A nanobody against a Bacillaceae IDEAL domain-containing protein

The surface covered by the binder combined strands, neighbouring loops and a helical face on an IDEAL domain-containing protein from Bacillaceae, mixing hydrophobic side chains with charged ones. Every structure and binding effect described here was predicted by computation, and none was measured.

Target sequence: MDLIVSSENGIKVECLEYGYKKENLVSHSKTLQCGDVLTVSNKGKYVVGVGWFVLISVNKKIKDYMWTKELEEAIHSNKTMPIIDCMLDYFNVSFQLDRALESRNKQLFLSLSEKKTKLSFLYNRISGKLPVGL

Starting nanobody (VHH) sequence: QVQLQESGGGLVQAGGSLRLSCAASGSIRRLILVTWYRQAPGKQREWVATMILSVFKSYASSVEGRFTLSRDNAKNTVYLQMNSLKPEDTAVYYCNLDYLGKNYWGQGTQVTVSS

Predicted starting complex, target first:
């Protein structure tokens, strides 16, 4: 699953250096920027008293074991999203813009235009990664 | 309000298969961190398997190779496919969802494996 950071201020996540329980955990904080593409892998580590860390690639280069609690919070607060959802939002907003223009709804058109500007930035970061036929 | 419903339990002969379901309803749109536990009569609840973001999957050593996690995004449901069942797999199976730092539990589904 590929995610994209959609928050303009980015997100901050704890990354595991080493340790297998809370008492010997060594970690560092990492800031992920708006437009960063995160690739979730099938590799993880459980830290007793803390929870799961999953190996995540940032822009297909840097890999870190990221704390899943913070990733979950970011997804549920709409600070990150699956790239498929981002692509669907982009196309849906594009459709709604056409509808707002046809209905001459100026207030709706302006709000959708602002939303599409951000979605276009994110779309350009993930273009060519979306599987055909989803 | 978050609600979880396990299903798919039942009576099966040793060597058989069952597929358990954990369906989320209410305000949940994504099942990010889902864990299966089981509890046999007179024993403590034990961890069985964990799925994170549909990609990361981890299993207890007692079930690895026999149990498989999967999900259906359209149904907002996580599955536990249980193959090669043994009498020691007999238990009530519970799904747990960690959602925004809170743990939600289903009521459980009984799995009984006869010899």
């Amino acid at each position: 699953m590929d995610l994209i950071v959609s928050s303009e201020n980015g997100i901050k996540v704890e990354c595991l250096e080493y340790g297998y329980k809370k008492e010997n955990l060594v970690s560092h904080s990492k800031t992920l920027q708006c437009g960063d593409v995160l690739t979730v892998s099938n590799k993880g580590k459980y830290v007793v008293g803390v929870g799961w860390f999953v190996l995540i690639s940032v822009n297909k280069k840097i890999k870190d074991y990221m704390w899943t609690k913070e990733l979950e919070e970011a997804i549920h607060s709409n600070k990150t999203m699956p790239i498929i959802d981002c692509m669907l939002d982009y196309f849906n907003v594009s459709f709604q813009l056409d509808r707002a223009l046809e209905s001459r709804n100026k207030q709706l058109f302006l709000s959708l235009s602002e939303k599409k500007t951000k979605l276009s930035f994110l779309y350009n970061r993930i273009s060519g990664k979306l599987p055909v036929g989803l | 309000q978050v609600q979880l419903q396990e299903s798919g339990g039942g009576l099966v002969q040793a060597g058989g298969s069952l597929r358990l379901s954990c369906a989320a309803s209410g305000s949940i749109r994504r099942l990010i961190l889902v864990t299966w536990y089981r509890q046999a009569p007179g024993k403590q609840r034990e961890w069985v398997a964990t799925m994170i973001l549909s990609v990361f999957k981890s299993y207890a050593s007692s079930v690895e190779g026999r149990f498989t996690l999967s999900r259906d995004n359209a149904k907002n449901t996580v599955y536990l496919q249980m193959n090669s069942l043994k009498p020691e797999d007999t238990a009530v199976y519970y799904c747990n969802l960690d959602y925004l730092g809170k743990n939600y539990w289903g009521q459980g589904t009984q799995v009984t494996v006869s010899s």

Numbering runs sequentially along each chain, without an antibody scheme. At the start, the binder's CDR2 lay across target V40, W52, V54 and the loop around N42. CDR1 met target E72, I75, H76 and D85, and CDR3 sat beside target E72 and H76. A script chose the substitutions, all in the binder, and each variant was built on the running best.

R to Y at position 30 with L to F at position 53, compared with the starting design, was predicted to enhance affinity greatly. In CDR1, R30 had formed a salt bridge with target D85, whereas Y30 hydrogen-bonded to it and also packed against it and target I75 and P82. In CDR2, F53 extended the leucine's contact with target V40 to L3, L71 and I75. Added nonpolar burial probably outweighed a few contacts lost elsewhere, though this variant could not apportion the credit. Both substitutions were carried forward.

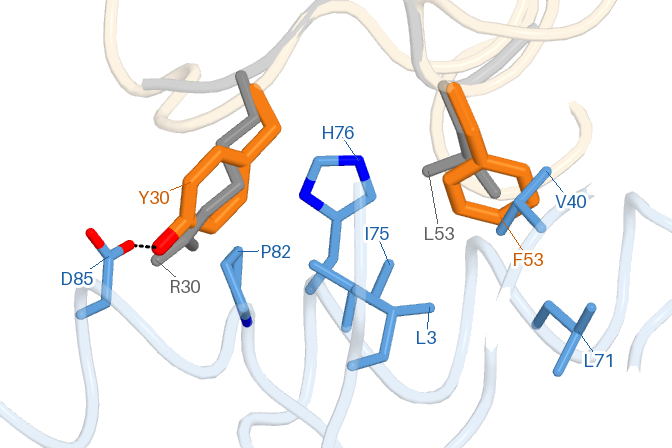
R to Y at position 30 and L to F at position 53 near target V40, L71, I75, P82 and D85, with old side chains gray, new ones orange and target residues blue. Throughout, dashed lines are the polar contacts of just the one model drawn; some don't hold up in repeat predictions, and the text doesn't count them.

For L to I at position 33, the model expected binding to hold. This CDR1 residue grazed target W52 and T68 as leucine, and T68 and E72 as isoleucine, so an isomer apparently mattered little. Binder L100 regained a backbone hydrogen bond to target E72 without evident benefit. The running best stayed.

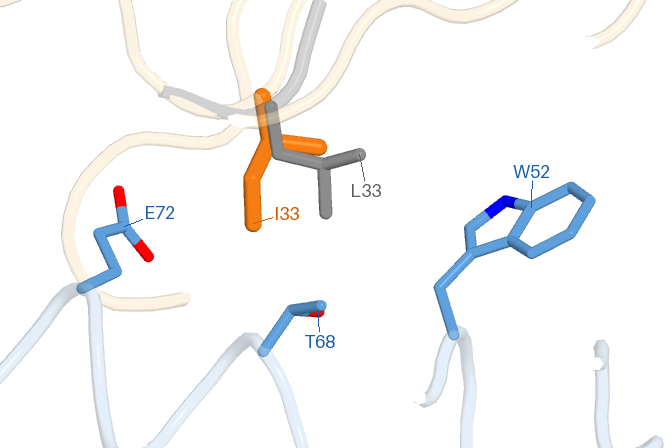
L to I at position 33, with target W52, T68 and E72.

Under L to K at position 100, interaction with the target was predicted to be favoured. The CDR3 lysine kept the leucine's packing on target H76 and made the backbone hydrogen bond to E72. That bond had brought no gain in the previous variant, so a positive charge near acidic target E72 and E73 may have helped, although no salt bridge appeared. K100 joined the running best.

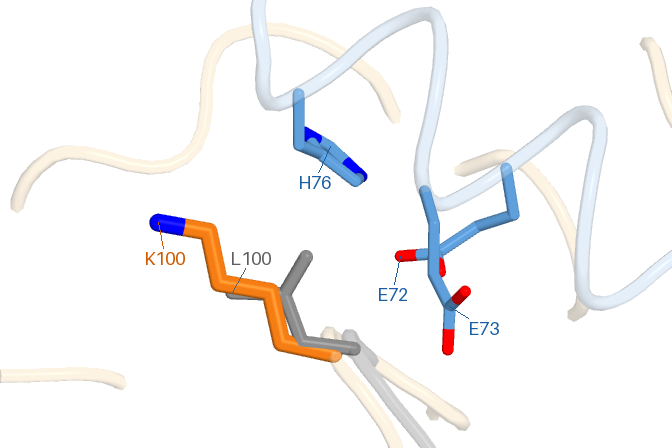
L to K at position 100, with target E72, E73 and H76.

V to Y at position 55, compared with the running best, was predicted to reduce affinity sharply. The CDR2 valine had rested on target V40 and S41, and tyrosine touched these plus N42. The contacts alone did not explain the drop, but the ring may have been too bulky for this spot. Valine stayed.

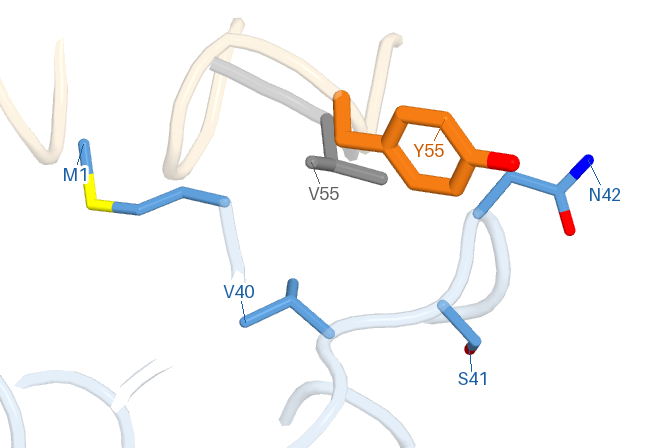
V to Y at position 55, with target V40, S41 and N42.

For F to V at position 53, the model expected binding to fall. Valine still touched target M1 and V40, but lost L3, L71, I75 and a backbone hydrogen bond that F53 by then made with M1. It was probably too short for this hydrophobic patch, and small gains by binder I32 and V55 did not compensate. F53 was retained.

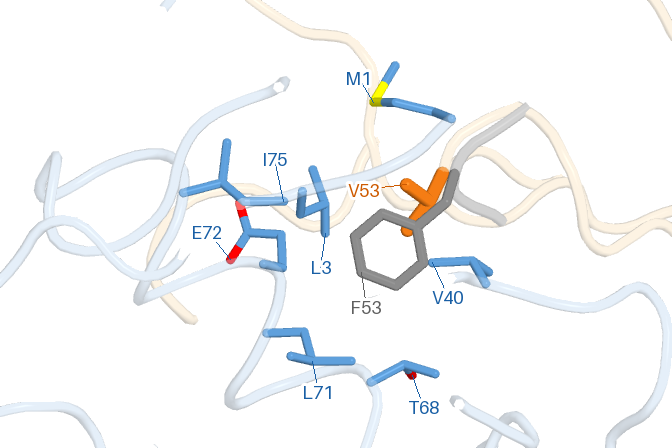
F to V at position 53, with target M1, L3, V40, L71 and I75.

Under L to F at position 33 with Y to G at position 99, interaction was predicted to be strongly disfavoured. F33 pressed on target T68 and E72, while G99 in CDR3 exchanged the tyrosine's packing on target H76 for a backbone hydrogen bond to E72. Binder F53 also lost its hold on target M1, and binder Y30 its packing on D85. Crowding at 33 or the missing ring at 99 could have been responsible. Neither was kept.

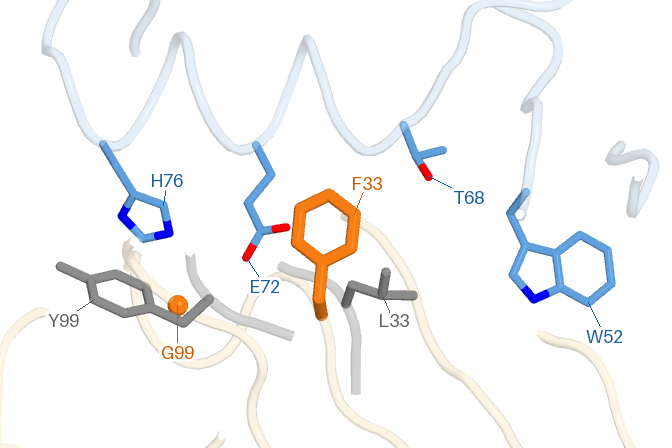
L to F at position 33 and Y to G at position 99, with target W52, T68, E72 and H76.

F to L at position 53, compared with the running best, was predicted to preserve affinity. Leucine kept the backbone hydrogen bond to target M1 and the packing on V40, but gave up packing on M1, L3, L71 and I75. The ring's wider reach thus seemed dispensable, and valine's deficit may have owed more to the lost backbone bond. This also pointed to Y30 as the likelier source of the first gain. F53 remained.

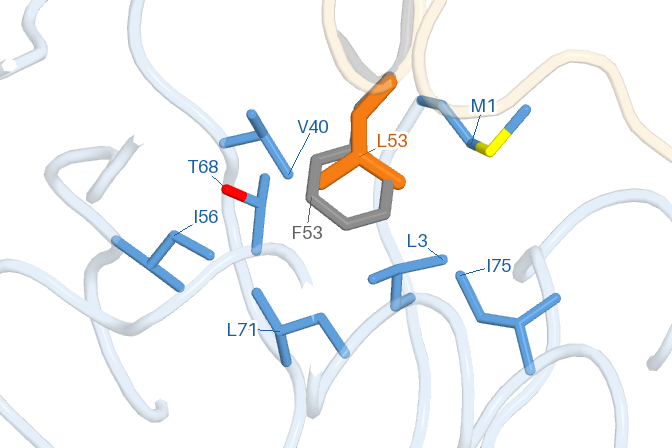
F to L at position 53, with target M1, L3, V40, L71 and I75.

For G to L at position 101, the model expected binding to fall. The CDR3 glycine had no lasting contact, whereas leucine met target E73. Binder D98 gained a salt bridge with target K69, but binder K100 lost its backbone bond to E72. Glycine may have allowed a loop shape that leucine strained, and it was kept.

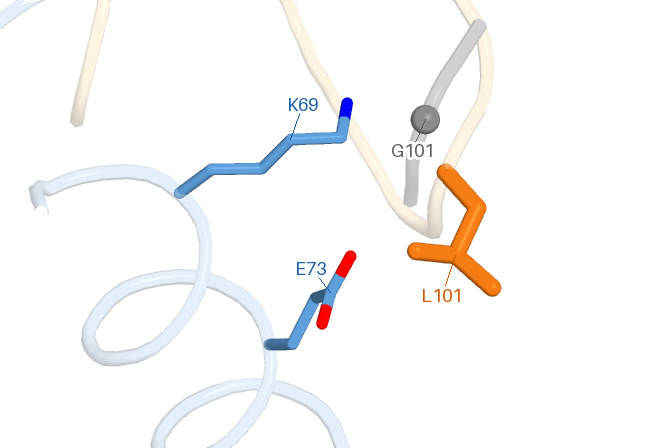
G to L at position 101, with target K69 and E73.

Under S to A at position 54, interaction was predicted to be essentially unaffected. Neither residue engaged the target consistently, suggesting that this CDR2 hydroxyl contributed little. The running best was unchanged.

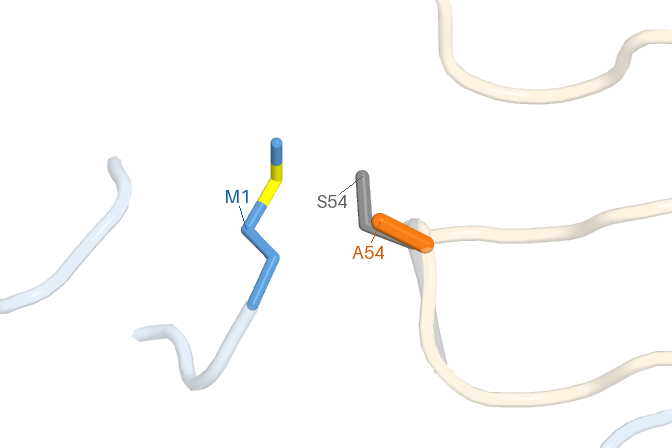
S to A at position 54, with target M1.

V to L at position 55, compared with the running best, was predicted to reduce affinity greatly. Leucine touched target S41 and N42 but no longer V40. Binder F53 lost its backbone bond to target M1, and binder F56 its contact with target V54. Even one extra carbon seemed to unsettle CDR2, consistent with the tyrosine result. V55 stayed.

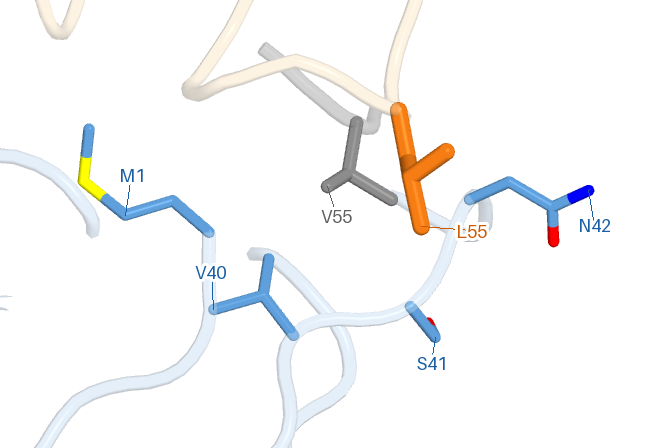
V to L at position 55, with target M1, V40, S41 and N42.

For K to G at position 57 with D to N at position 98, the model expected binding to fall. K57 had made a backbone hydrogen bond to target N42, which glycine did not maintain, perhaps because it loosened CDR2. Position 98 only brushed target E72 either way. The two effects could not be separated, and both substitutions were dropped.

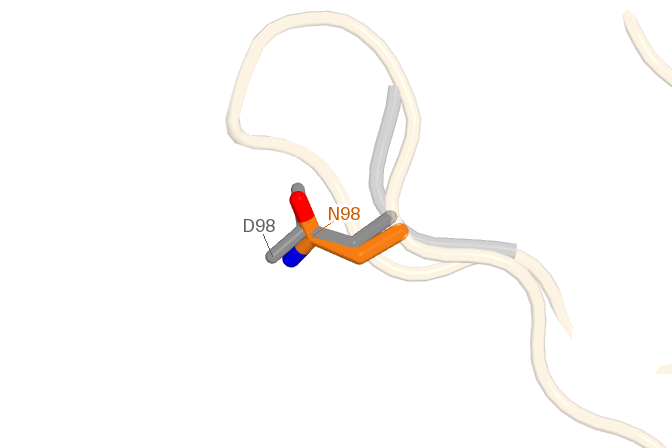
D to N at position 98, with no target residue near enough to be drawn.

Under I to L at position 32, interaction was predicted to be favoured. The CDR1 leucine kept the isoleucine's contacts with target M1, E72 and I75 and added H76. Binder L33 settled against target E72, and binder F53 traded packing on target M1 and L3 for T68 and E72. Moving the side-chain branch outward apparently improved the fit against the helix. L32 was carried forward.

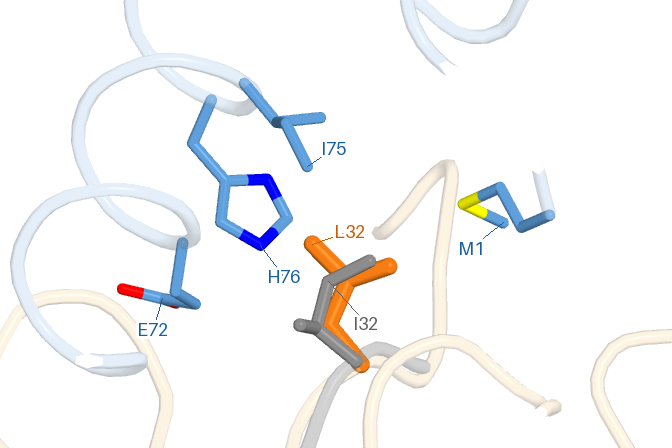
I to L at position 32, with target M1, E72, I75 and H76.

F to Y at position 56, compared with the running best, was predicted to reduce affinity. Both rings lay against target N42, K43, G44, W52 and V54, so local contacts offered no explanation. The hydroxyl may have been costly to bury, and the salt bridge then present between binder D98 and target K69 disappeared. F56 was retained.

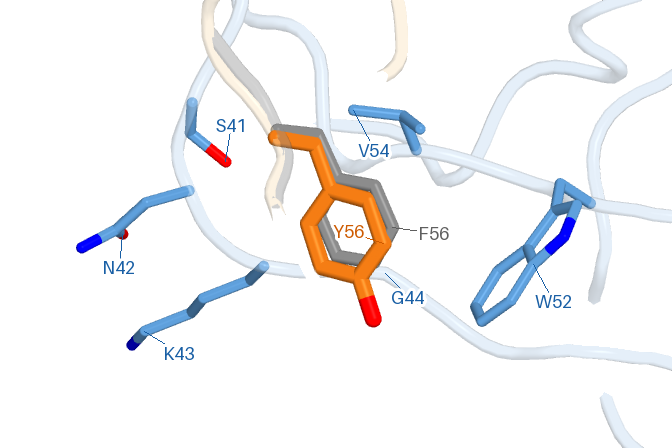
F to Y at position 56, with target N42, K43, G44, W52 and V54.

For I to T at position 52 with V to F at position 55, the model expected binding to fall steeply. Binder I52 had packed on target W52, V54 and T68, and binder V55 on target V40 and S41. The variant could not be placed reliably, leaving its contacts unknown. Bulk at 55 fitted the earlier losses, though a smaller, polar residue at 52 may also have hurt. Neither was adopted.

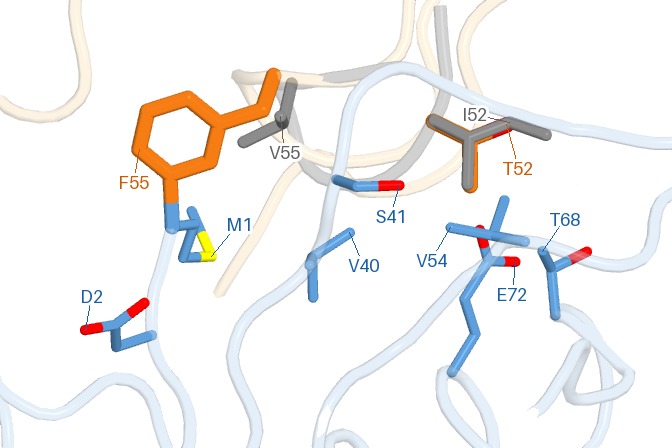
I to T at position 52 and V to F at position 55, with target V40, S41, V54 and T68.

Under F to W at position 56 with G to L at position 101, interaction was predicted to be strongly disfavoured. No trustworthy binding arrangement emerged. Tryptophan may have overfilled the phenylalanine's site beside target G44 and W52, but L101 had already been unfavourable alone, so blame was uncertain. The running best stayed.

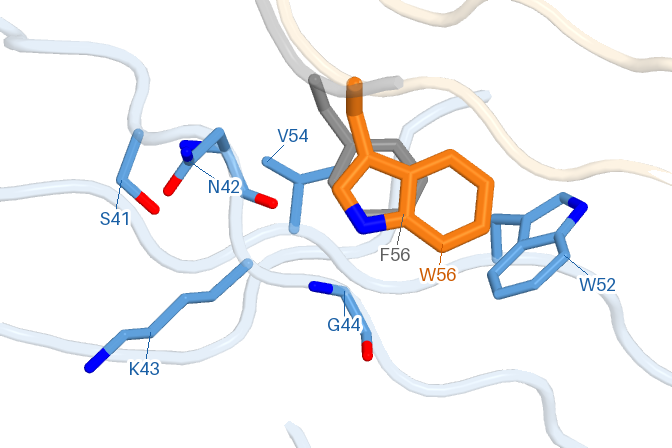
F to W at position 56, with target N42, K43, G44, W52 and V54.

Y to F at position 30, compared with the running best, was predicted to reduce affinity. Without the hydroxyl, the hydrogen bond to target D85 vanished, as did packing on I75, H76 and D85, leaving only P82. The bond probably anchored the ring against the surface. Y30 was kept.

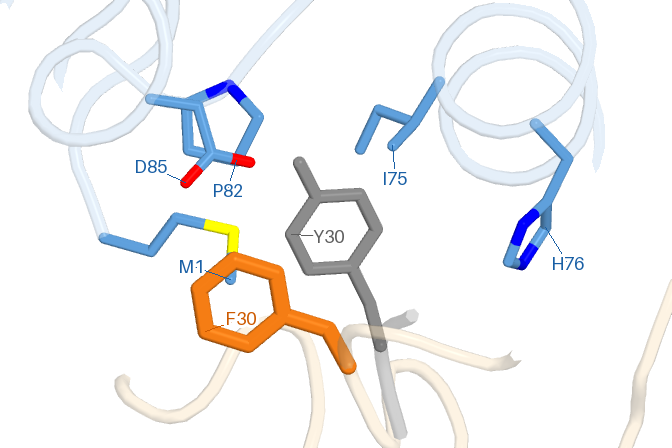
Y to F at position 30, with target I75, H76, P82 and D85.

For L to Y at position 33, the model expected binding to fall sharply. Leucine had packed on target E72, whereas tyrosine only skimmed target W52, T68, K69 and E72. Binder Y30, T50 and I52 lost contact with target H76, W52 and V54, respectively. The ring plausibly wedged the surfaces apart, as phenylalanine may have done here. L33 stayed.

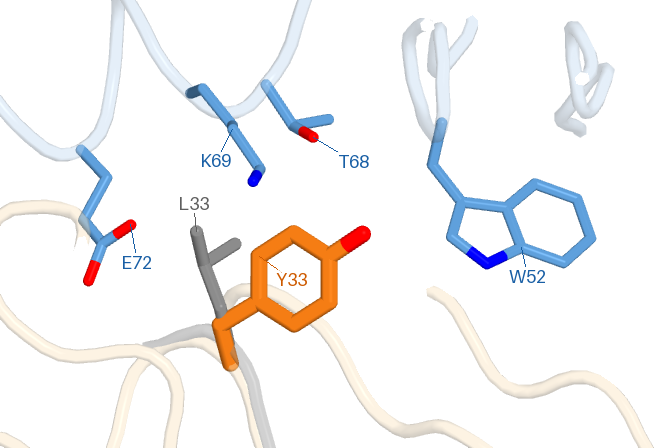
L to Y at position 33, with target W52, T68, K69 and E72.

The best design overall carried R to Y at position 30, I to L at position 32, L to F at position 53 and L to K at position 100. It was predicted to bind far better than the start, with a confidently modelled interface.

Final sequence: QVQLQESGGGLVQAGGSLRLSCAASGSIRYLLLVTWYRQAPGKQREWVATMIFSVFKSYASSVEGRFTLSRDNAKNTVYLQMNSLKPEDTAVYYCNLDYKGKNYWGQGTQVTVSS

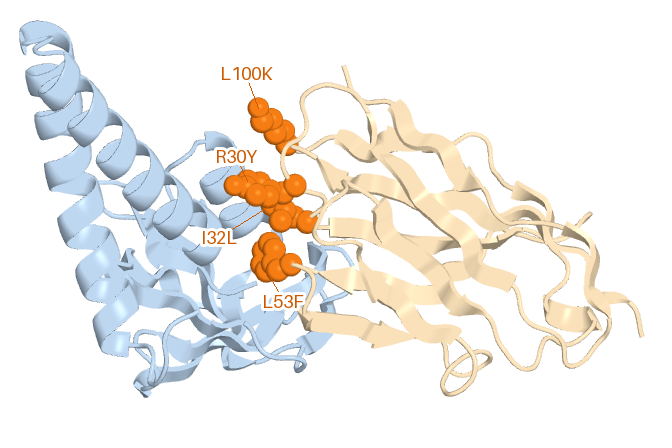
The final complex, with the target pale blue, the binder pale orange and side chains that differ from the start as orange spheres.

The predictions favoured a binder that covered the target's helical face with tyrosine at 30, bonded to target D85, and leucine at 32, against target I75 and H76. They favoured lysine at 100 near target E72 and a flexible glycine at 101. Binder R29 and D98 formed salt bridges with target D85 and K69 in the final model, but were not tested alone.

Over the strands and loops, the predictions favoured phenylalanine or leucine at 53, compact valine at 55 beside target V40, and phenylalanine at 56 against target W52 and V54. Binder I52, K57 and Y99 also held the interface, though each was changed only in a pair. The choices to avoid were larger residues at 55, aromatics at 33, valine at 53, leucine at 101, removing the hydroxyl at 30 and adding one at 56.